# Reading side-chain swaps in a nanobody against a Tn5 transposase dimerisation domain

The target was a Tn5 dimerisation domain-containing transposase protein from Gammaproteobacteria: MLARECPDASCHIVFTEEEWKVAYMMAHHKKPPNKPIPLSKMLNLIAQFGGYLNRKNDGEPGPTAIWIGLQRLRNFIKAKNVYDGISI

The starting binder was a nanobody (VHH) of 119 residues: QVQLAETGGGLVQPGGARTLSCAASESFHNIYKMGWYRQAPGKPRELVAEITIVGSANYGDSLKGRFTISRDNAANTVNLQMNNLAPEDTALYYCNAPYVRRSRVSEYWGQGTQVTVSS

Predicted structure:
Amino acid sequence: MLARECPDASCHIVFTEEEWKVAYMMAHHKKPPNKPIPLSKMLNLIAQFGGYLNRKNDGEPGPTAIWIGLQRLRNFIKAKNVYDGISI
Amino acid sequence: QVQLAETGGGLVQPGGARTLSCAASESFHNIYKMGWYRQAPGKPRELVAEITIVGSANYGDSLKGRFTISRDNAANTVNLQMNNLAPEDTALYYCNAPYVRRSRVSEYWGQGTQVTVSS
């Protein structure tokens, strides 16, 4: 598989359904779509958790914002899983 | 280009344990998921375990919770702890990593490491 032939790959290639849906809900406060979002959109959301402002002309998010955003997403997932594991 | 190096294969007795390791030649910041697959002769390749950069792990259905995948960012490695090994676990184990750069995905595979469980 040639990497450069999949520029708009779906985020599900590298993220679980839980991970991208949590990111979506934390960013938009809305029900996530049924289909996975594009990887470029997912990385943009993650970077915003890391302080990326997503202004016009900013181009793609940098690696530091993505890395901070990934750490924060991990914590969102941990919190959700603790909550979900308490009961029904 | 990303190179993946598997270690830890070999002969093991039934009921034994083994840890496989996969080291990546590039920084883990660009490797958003790593996984282990295995293939026995005449059988299709199957997922053993995978772990995302966020830490979520998934396992193949046939493994009954005997295997644990973990990610060590300081060592740039992903480890597969295999417990209570049985002859049906005999296979060539491959490390796999989708590499992400600027929203583009490249998939990389290791050469594989053989695990043989003697009957």

Residues are numbered sequentially along each chain, with no antibody numbering scheme. Every structure here was predicted, and every outcome was computed from those structures rather than measured.

The site was a largely hydrophobic, helical surface that included target V14, L39, L43, W67, L70 and L73, along with the charged E19 and R74. Neighbouring loops supplied target F15, T16, E60 and the N-terminal stretch. The binder's CDR1 lay between target V14 and W67, CDR2 between E19 and R74, and CDR3 near L39, S40 and the N-terminus.

Each candidate was built on the best design so far, called the reference, and compared with it. Swaps, always in the binder, were carried forward only when the candidate improved on the reference.

## 1. Y32R

With Y32R, the binder was predicted to hold the target far more loosely. In CDR1, binder Y32 had rested against target V14, F15, L43 and L70, whereas the arginine version could not be placed reliably. This greasy patch probably offered nothing to repay the cost of burying a charge.

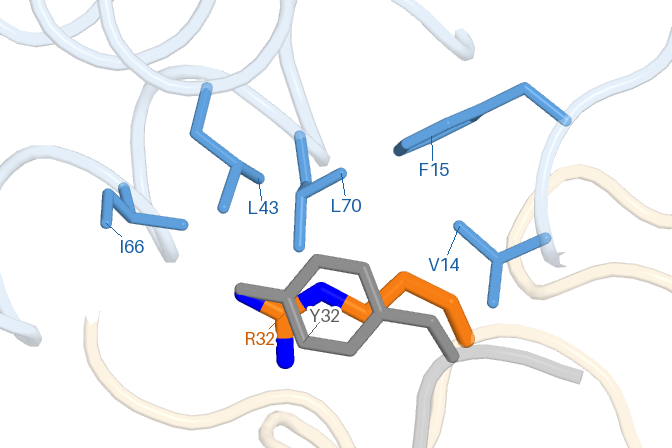
Y32R near target V14, F15, L43 and L70, with the old side chain gray, the new one orange and target residues blue. The close-ups each come from a single predicted structure, whose polar contacts are dashed; some don't hold up in repeat predictions, and the text doesn't count them.

## 2. H29R, Y32F and V54L

For H29R, Y32F and V54L, the model expected binding to rise, and this candidate became the reference. Binder R29 lay against target W67, as the histidine had, and F32 kept the tyrosine's hydrophobic partners. In CDR2, binder L54 retained target E19, L70, L73 and R74 and also reached F15. Shedding a hydroxyl and lengthening an aliphatic side chain could both suit this surface, but no swap could be credited alone.

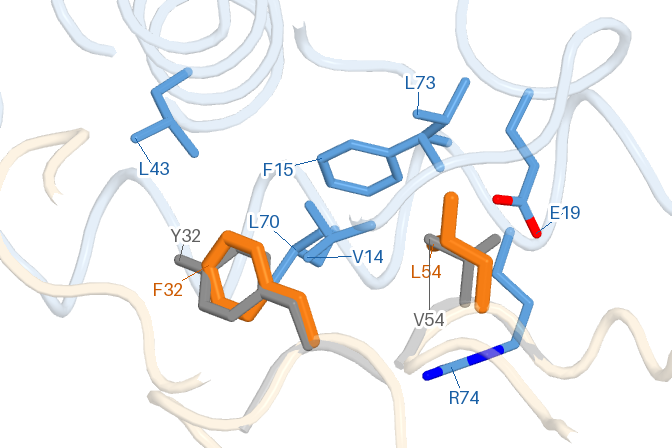
V54L and Y32F among target V14, F15, E19, L43, L70, L73 and R74.

## 3. R29K, S56Q and S103I

Our model suggested that R29K, S56Q and S103I together hindered recognition. Binder K29 stayed on target W67. In CDR2, Q56 traded the serine's hydrogen bond to target E19 for bonds to T16 and E18, while I103 in CDR3 kept target S40 but lost L39. Binder R102 gained a salt bridge to target E60, and E107 a backbone bond to R4. The new polar contacts apparently did not make up for what was lost.

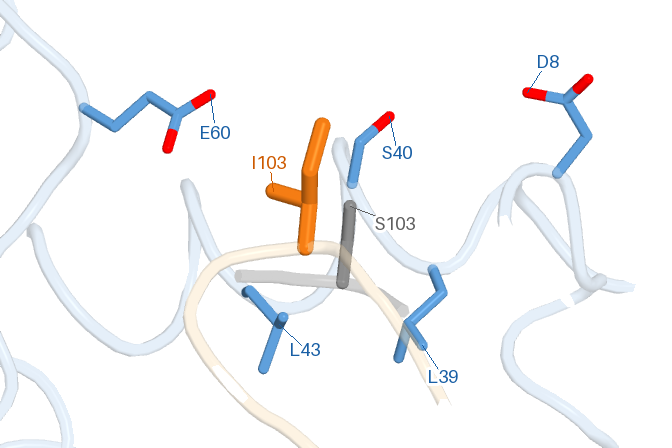
S103I beside target L39, S40, L43 and E60.

## 4. S103A

Introduced into the reference, S103A produced essentially no change in predicted binding. Alanine sat against target L39 and S40 just as serine had, suggesting that the hydroxyl contributed little.

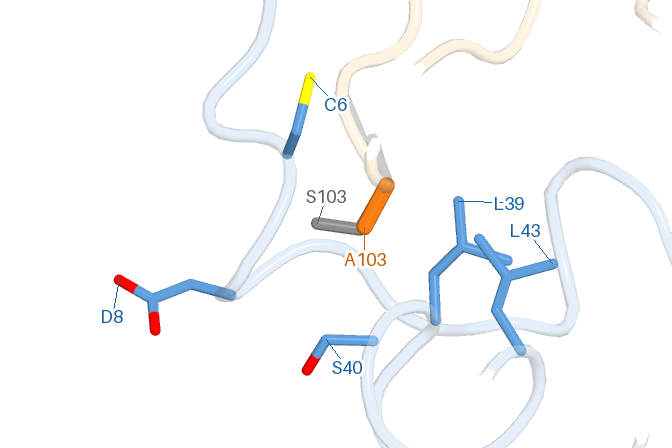
S103A beside target L39, S40 and L43.

## 5. E107D

The E107D variant was predicted to bind about as tightly as the reference. In CDR3, binder E107 had only grazed target A3. The shorter aspartate formed a backbone-to-backbone hydrogen bond with target R4, and binder Y108 settled against A3. These additions at the edge of the site seemed to count for little.

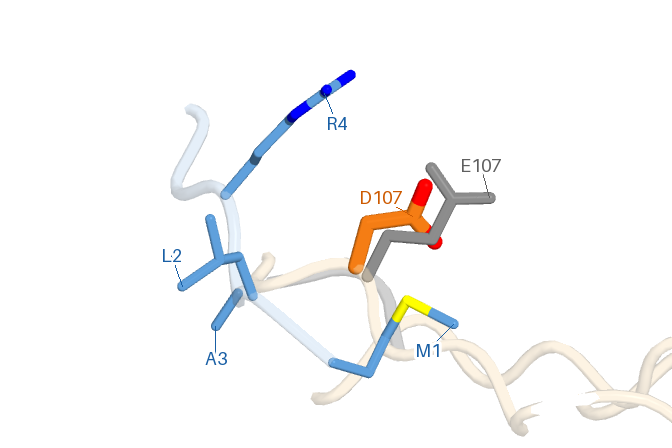
E107D near target M1, L2, A3 and R4.

## 6. K33G, T52L and S106L

With K33G, T52L and S106L, predicted binding was far looser, and no trustworthy pose emerged. Binder K33 in CDR1 had hydrogen-bonded to the backbone of target I13 and leaned on V14, while T52 in CDR2 had hydrogen-bonded to target E19. Neither new side chain could supply such a bond. Those losses seemed likelier causes than the swap at binder S106, which had merely brushed target E5.

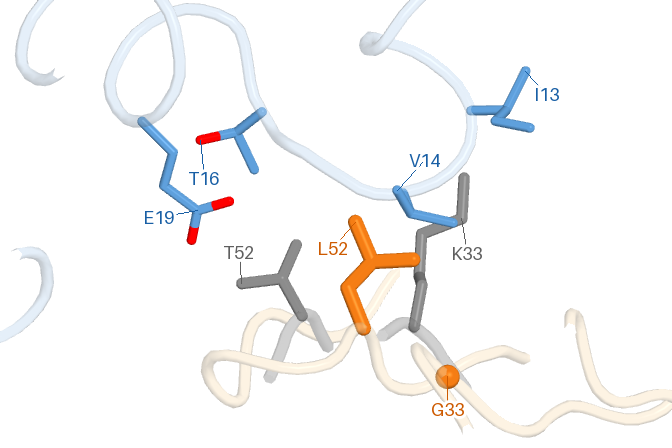
T52L and K33G near target I13, V14, T16 and E19.

## 7. R29N, I53L and P98H

For R29N, I53L and P98H, the model expected binding to hold roughly steady. Binder N29 still met target W67, and H98 in CDR3 met V14 as the proline had. In CDR2, L53 kept target L70 and a backbone hydrogen bond to R74 but let go of W67. An even result like this could mean that all the swaps were harmless, or that their effects cancelled.

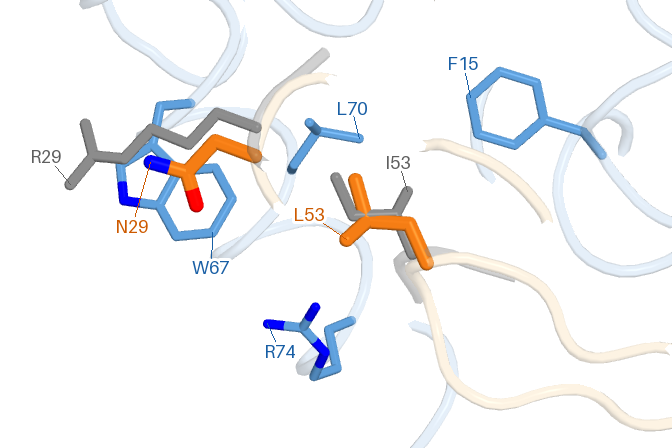
I53L and R29N near target W67, L70 and R74.

## 8. R29K, F32M and R104N

Our model suggested that R29K, F32M and R104N weakened recognition. Binder K29 remained on target W67, joined there by F28. Binder M32 held target V14 and F15 but no longer reached L43 or L70. In CDR3, N104 lay against target P7 and gave up the arginine's salt bridge to E5. Either the thinner hydrophobic packing or the missing charge pair could have been responsible.

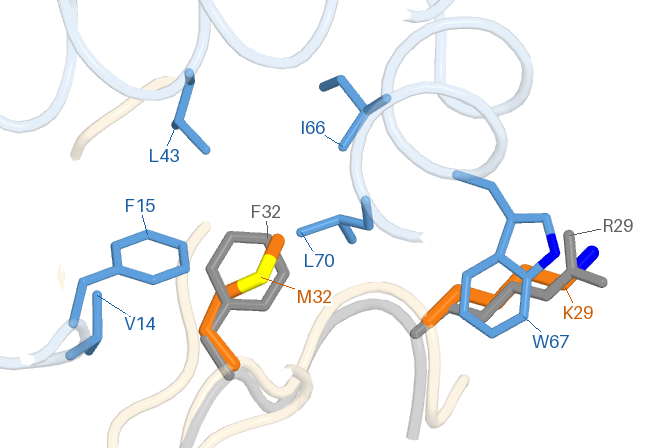
F32M and R29K near target V14, F15, L43, W67 and L70.

## 9. R29A, F32L and S106K

Introduced together, R29A, F32L and S106K produced a predicted loss in binding. Binder A29 lost target W67, and L32 kept V14 and F15 while losing L43 and L70. Binder K106 found no lasting partner where the serine had skimmed target E5. The smaller CDR1 side chains probably left too much hydrophobic surface uncovered.

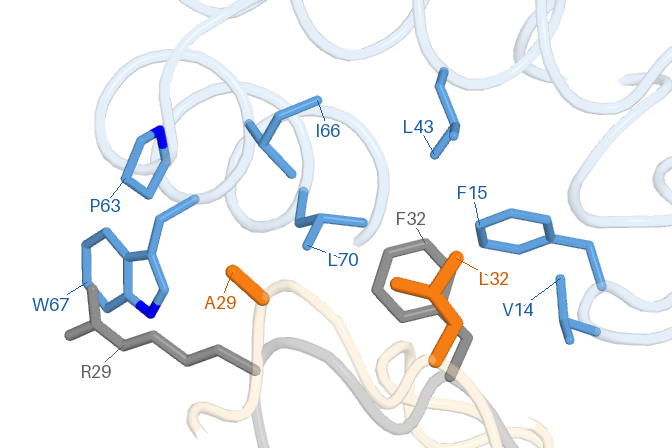
F32L and R29A near target V14, F15, L43, W67 and L70.

## 10. F32M, P98S and S103Y

The variant carrying F32M, P98S and S103Y was predicted to bind about as tightly as the reference. Binder M32 touched target V14 and L70 but not F15 or L43, and S98 made only glancing contact with V14. Binder Y103 left target L39 but spread across S40, L43, N44, E60 and P61, hydrogen-bonding to N44. Its broad ring may have offset the losses elsewhere, though it was not tested alone.

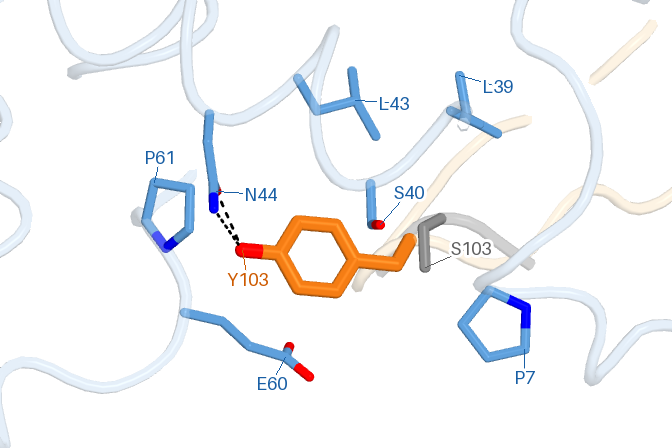
S103Y among target L39, S40, L43, N44, E60 and P61.

## 11. F32L

With F32L alone, the binder was predicted to hold the target more loosely. Leucine again met target V14 and F15 without reaching L43 or L70, and binder V100 slipped off V14. This isolated swap suggested that hydrophobicity was not enough at binder position 32, and that the size and shape of the aromatic ring mattered too.

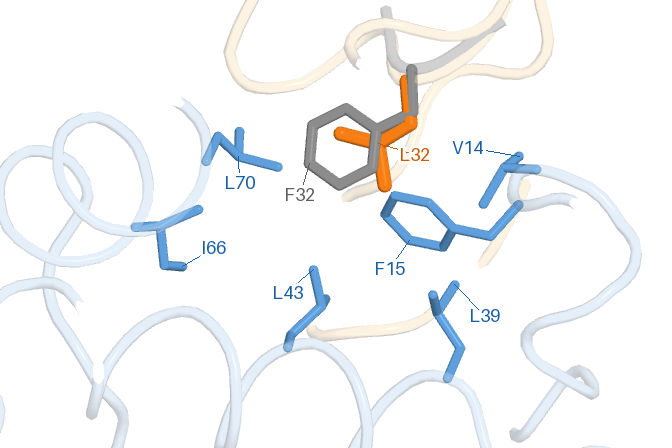
F32L near target V14, F15, L43 and L70.

## 12. L54Y, R102K and S103G

For L54Y, R102K and S103G, the model expected binding to fall sharply. The pose shifted, and binder Y54 only skimmed target V14 and R74, leaving the hollow that leucine had filled. Binder K102 lost the arginine's faint contact with target E60, and G103 left L39 and S40.

Binder R29 also came off target W67, and F32 exchanged F15 and L43 for L2, while K33 found new backbone bonds to target H12 and F15. Tyrosine may have been too bulky for the hollow, although the CDR3 swaps could have contributed.

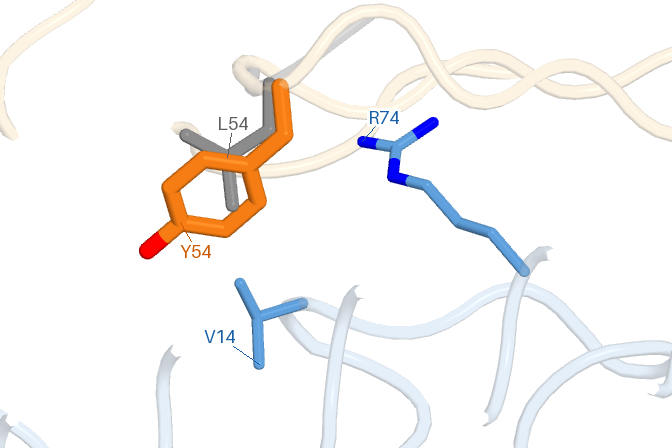
L54Y near target V14 and R74, with the old binder laid onto the new pose.

## 13. R29M, G55R and S103M

Our model suggested that R29M, G55R and S103M hindered recognition. Binder M29 added target P63 to its contact with W67, and M103 traded target L39 for L43 and P61 while keeping S40. In CDR2, where glycine had lightly touched target E19, binder R55 brought a positive charge close to target R74. That repulsion, along with binder V100 losing target V14, may have outweighed the extra packing.

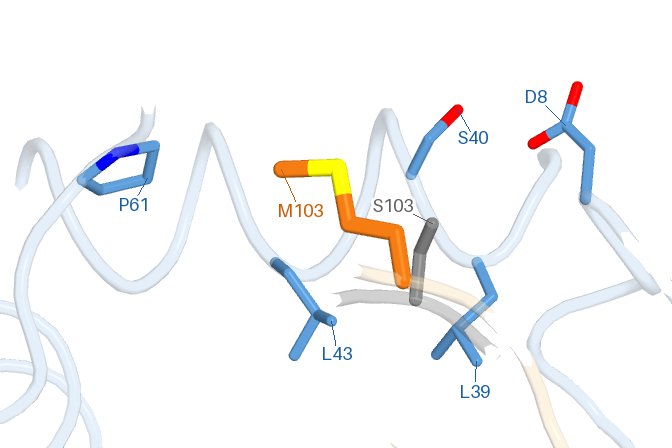
S103M beside target L39, S40, L43 and P61.

## 14. S56A, V105F and S106D

Introduced into the reference, S56A, V105F and S106D lowered predicted binding. Binder A56 lacked the hydroxyl that had bonded to target E19. In CDR3, F105 replaced several faint contacts with firmer packing against target I13, and D106 only brushed A3 and R4. As in candidate 3, a poorer result accompanied the loss of the hydrogen bond from S56, though neither candidate isolated it.

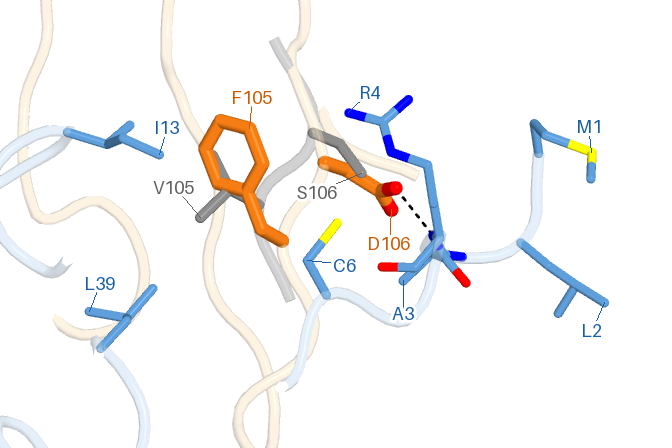
V105F and S106D near target A3, R4, I13 and L39.

## 15. T52G

The T52G variant was predicted to bind far less tightly than the reference. Glycine lost the threonine's hydrogen bond and close fit with target E19. The disturbance spread: binder F32 lost target L43, L54 lost F15, and K33 exchanged its bond to I13 for backbone bonds to H12 and V14. A new backbone bond from binder L54 to target E19 was no substitute. T52 therefore appeared both to anchor E19 and to position its neighbours.

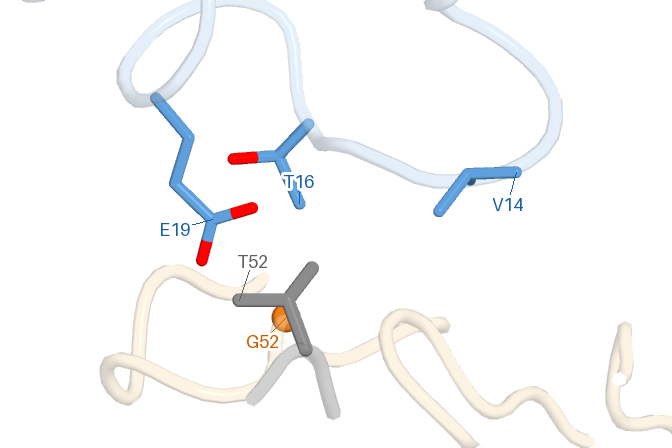
T52G near target V14, T16 and E19.

## 16. L54E

With L54E, predicted binding was much looser, and the model could not settle on a pose. Binder L54 had nestled among target F15, E19, L70, L73 and R74. Although R74 might seem an inviting partner for glutamate, the swap probably forced a charge against hydrophobic side chains and close to the like-charged E19.

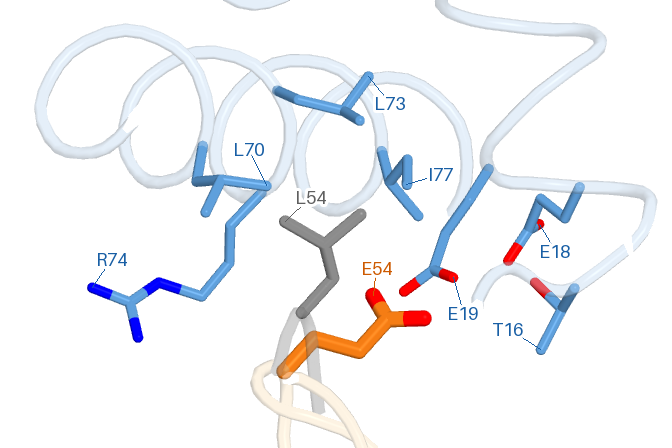
L54E among target E19, L70, L73 and R74.

## 17. R29N, F32G and T52I

For R29N, F32G and T52I, the model expected binding to fall steeply, and it found no dependable pose. Binder N29, facing target W67, had been tolerated in candidate 7, which pointed toward the other swaps. G32 removed the ring from the patch around target V14 and F15, while I52 kept threonine's branched shape but lacked its hydroxyl for target E19.

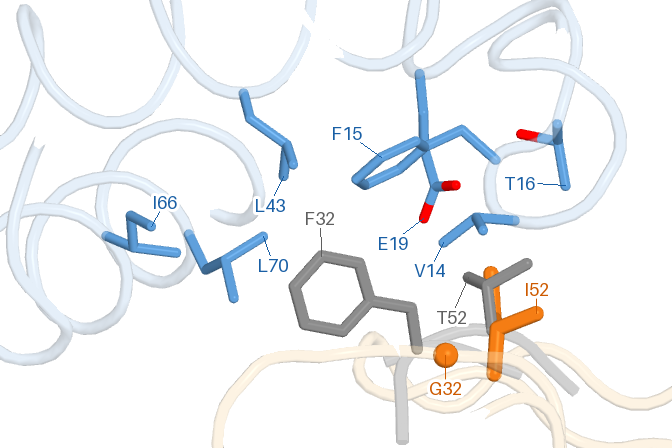
F32G and T52I near target V14, F15, E19, L43 and L70.

## 18. P98H

Our model suggested that P98H enhanced recognition, and this candidate became the reference. Histidine lay against target V14 just as proline had, and binder F32 lost its contact with target L70, so the contacts did not explain the gain. The same swap had been part of candidate 7, where R29N or I53L may have masked its benefit.

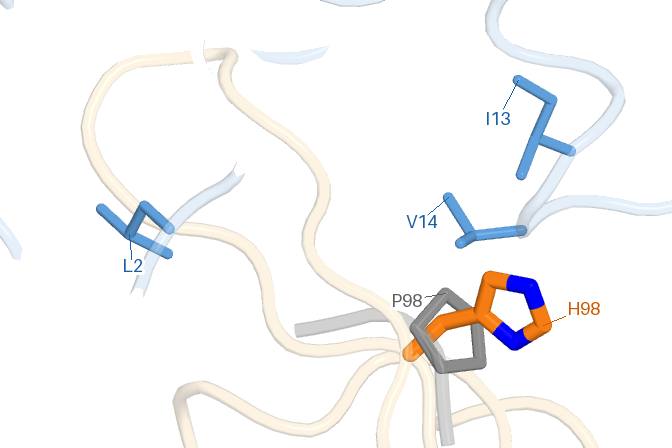
P98H near target L2, I13 and V14.

## 19. S106R

Introduced into the new reference, S106R produced no appreciable change in predicted binding. Binder S106 had grazed target A3, whereas arginine lay against E5 and formed a salt bridge with it. A charge pair at the rim, competing with water, may have been worth little.

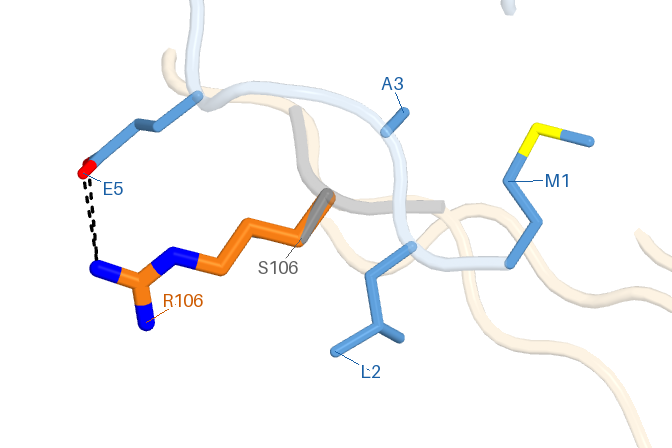
S106R near target A3 and E5.

## The final design

The best design was candidate 18, which carried H29R, Y32F, V54L and P98H: QVQLAETGGGLVQPGGARTLSCAASESFRNIFKMGWYRQAPGKPRELVAEITILGSANYGDSLKGRFTISRDNAANTVNLQMNNLAPEDTALYYCNAHYVRRSRVSEYWGQGTQVTVSS

Its interface was modelled with confidence, and it was predicted to bind far better than the starting nanobody.

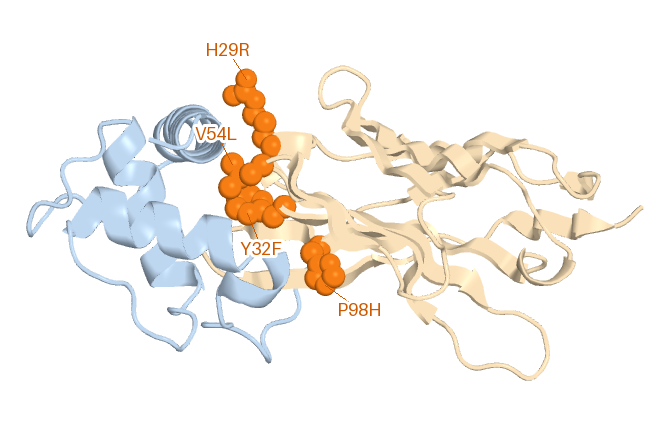
The whole final complex, with the target pale blue, the binder pale orange and side chains that differ from the start as orange spheres.

## What the predictions favored at this site

The predictions favored a hydrophobic centre with well-placed hydrogen bonds beside it. Binder position 32 suited an aromatic ring spanning target V14, F15 and L43. Leucine there was poorer, arginine far poorer, and methionine broke even only alongside other swaps. Position 54 suited a mid-sized aliphatic side chain against target F15, L70 and L73, with glutamate strongly disfavored and tyrosine suspect.

Target E19 appeared to want small hydroxyl-bearing partners, most clearly binder T52 and probably S56. The best design also kept binder K33 bonded to the backbone of target I13, R29 and I53 on target W67, and V100 on target V14 and L39, though none was tested alone. Histidine was preferred to proline at binder position 98.

Binder positions 103, 106 and 107 were more forgiving, and new polar contacts to the target's N-terminal stretch brought no clear gain. The predictions argued most strongly against burying charge in the hydrophobic centre or removing the threonine beside target E19, and more tentatively against placing a positive charge next to target R74.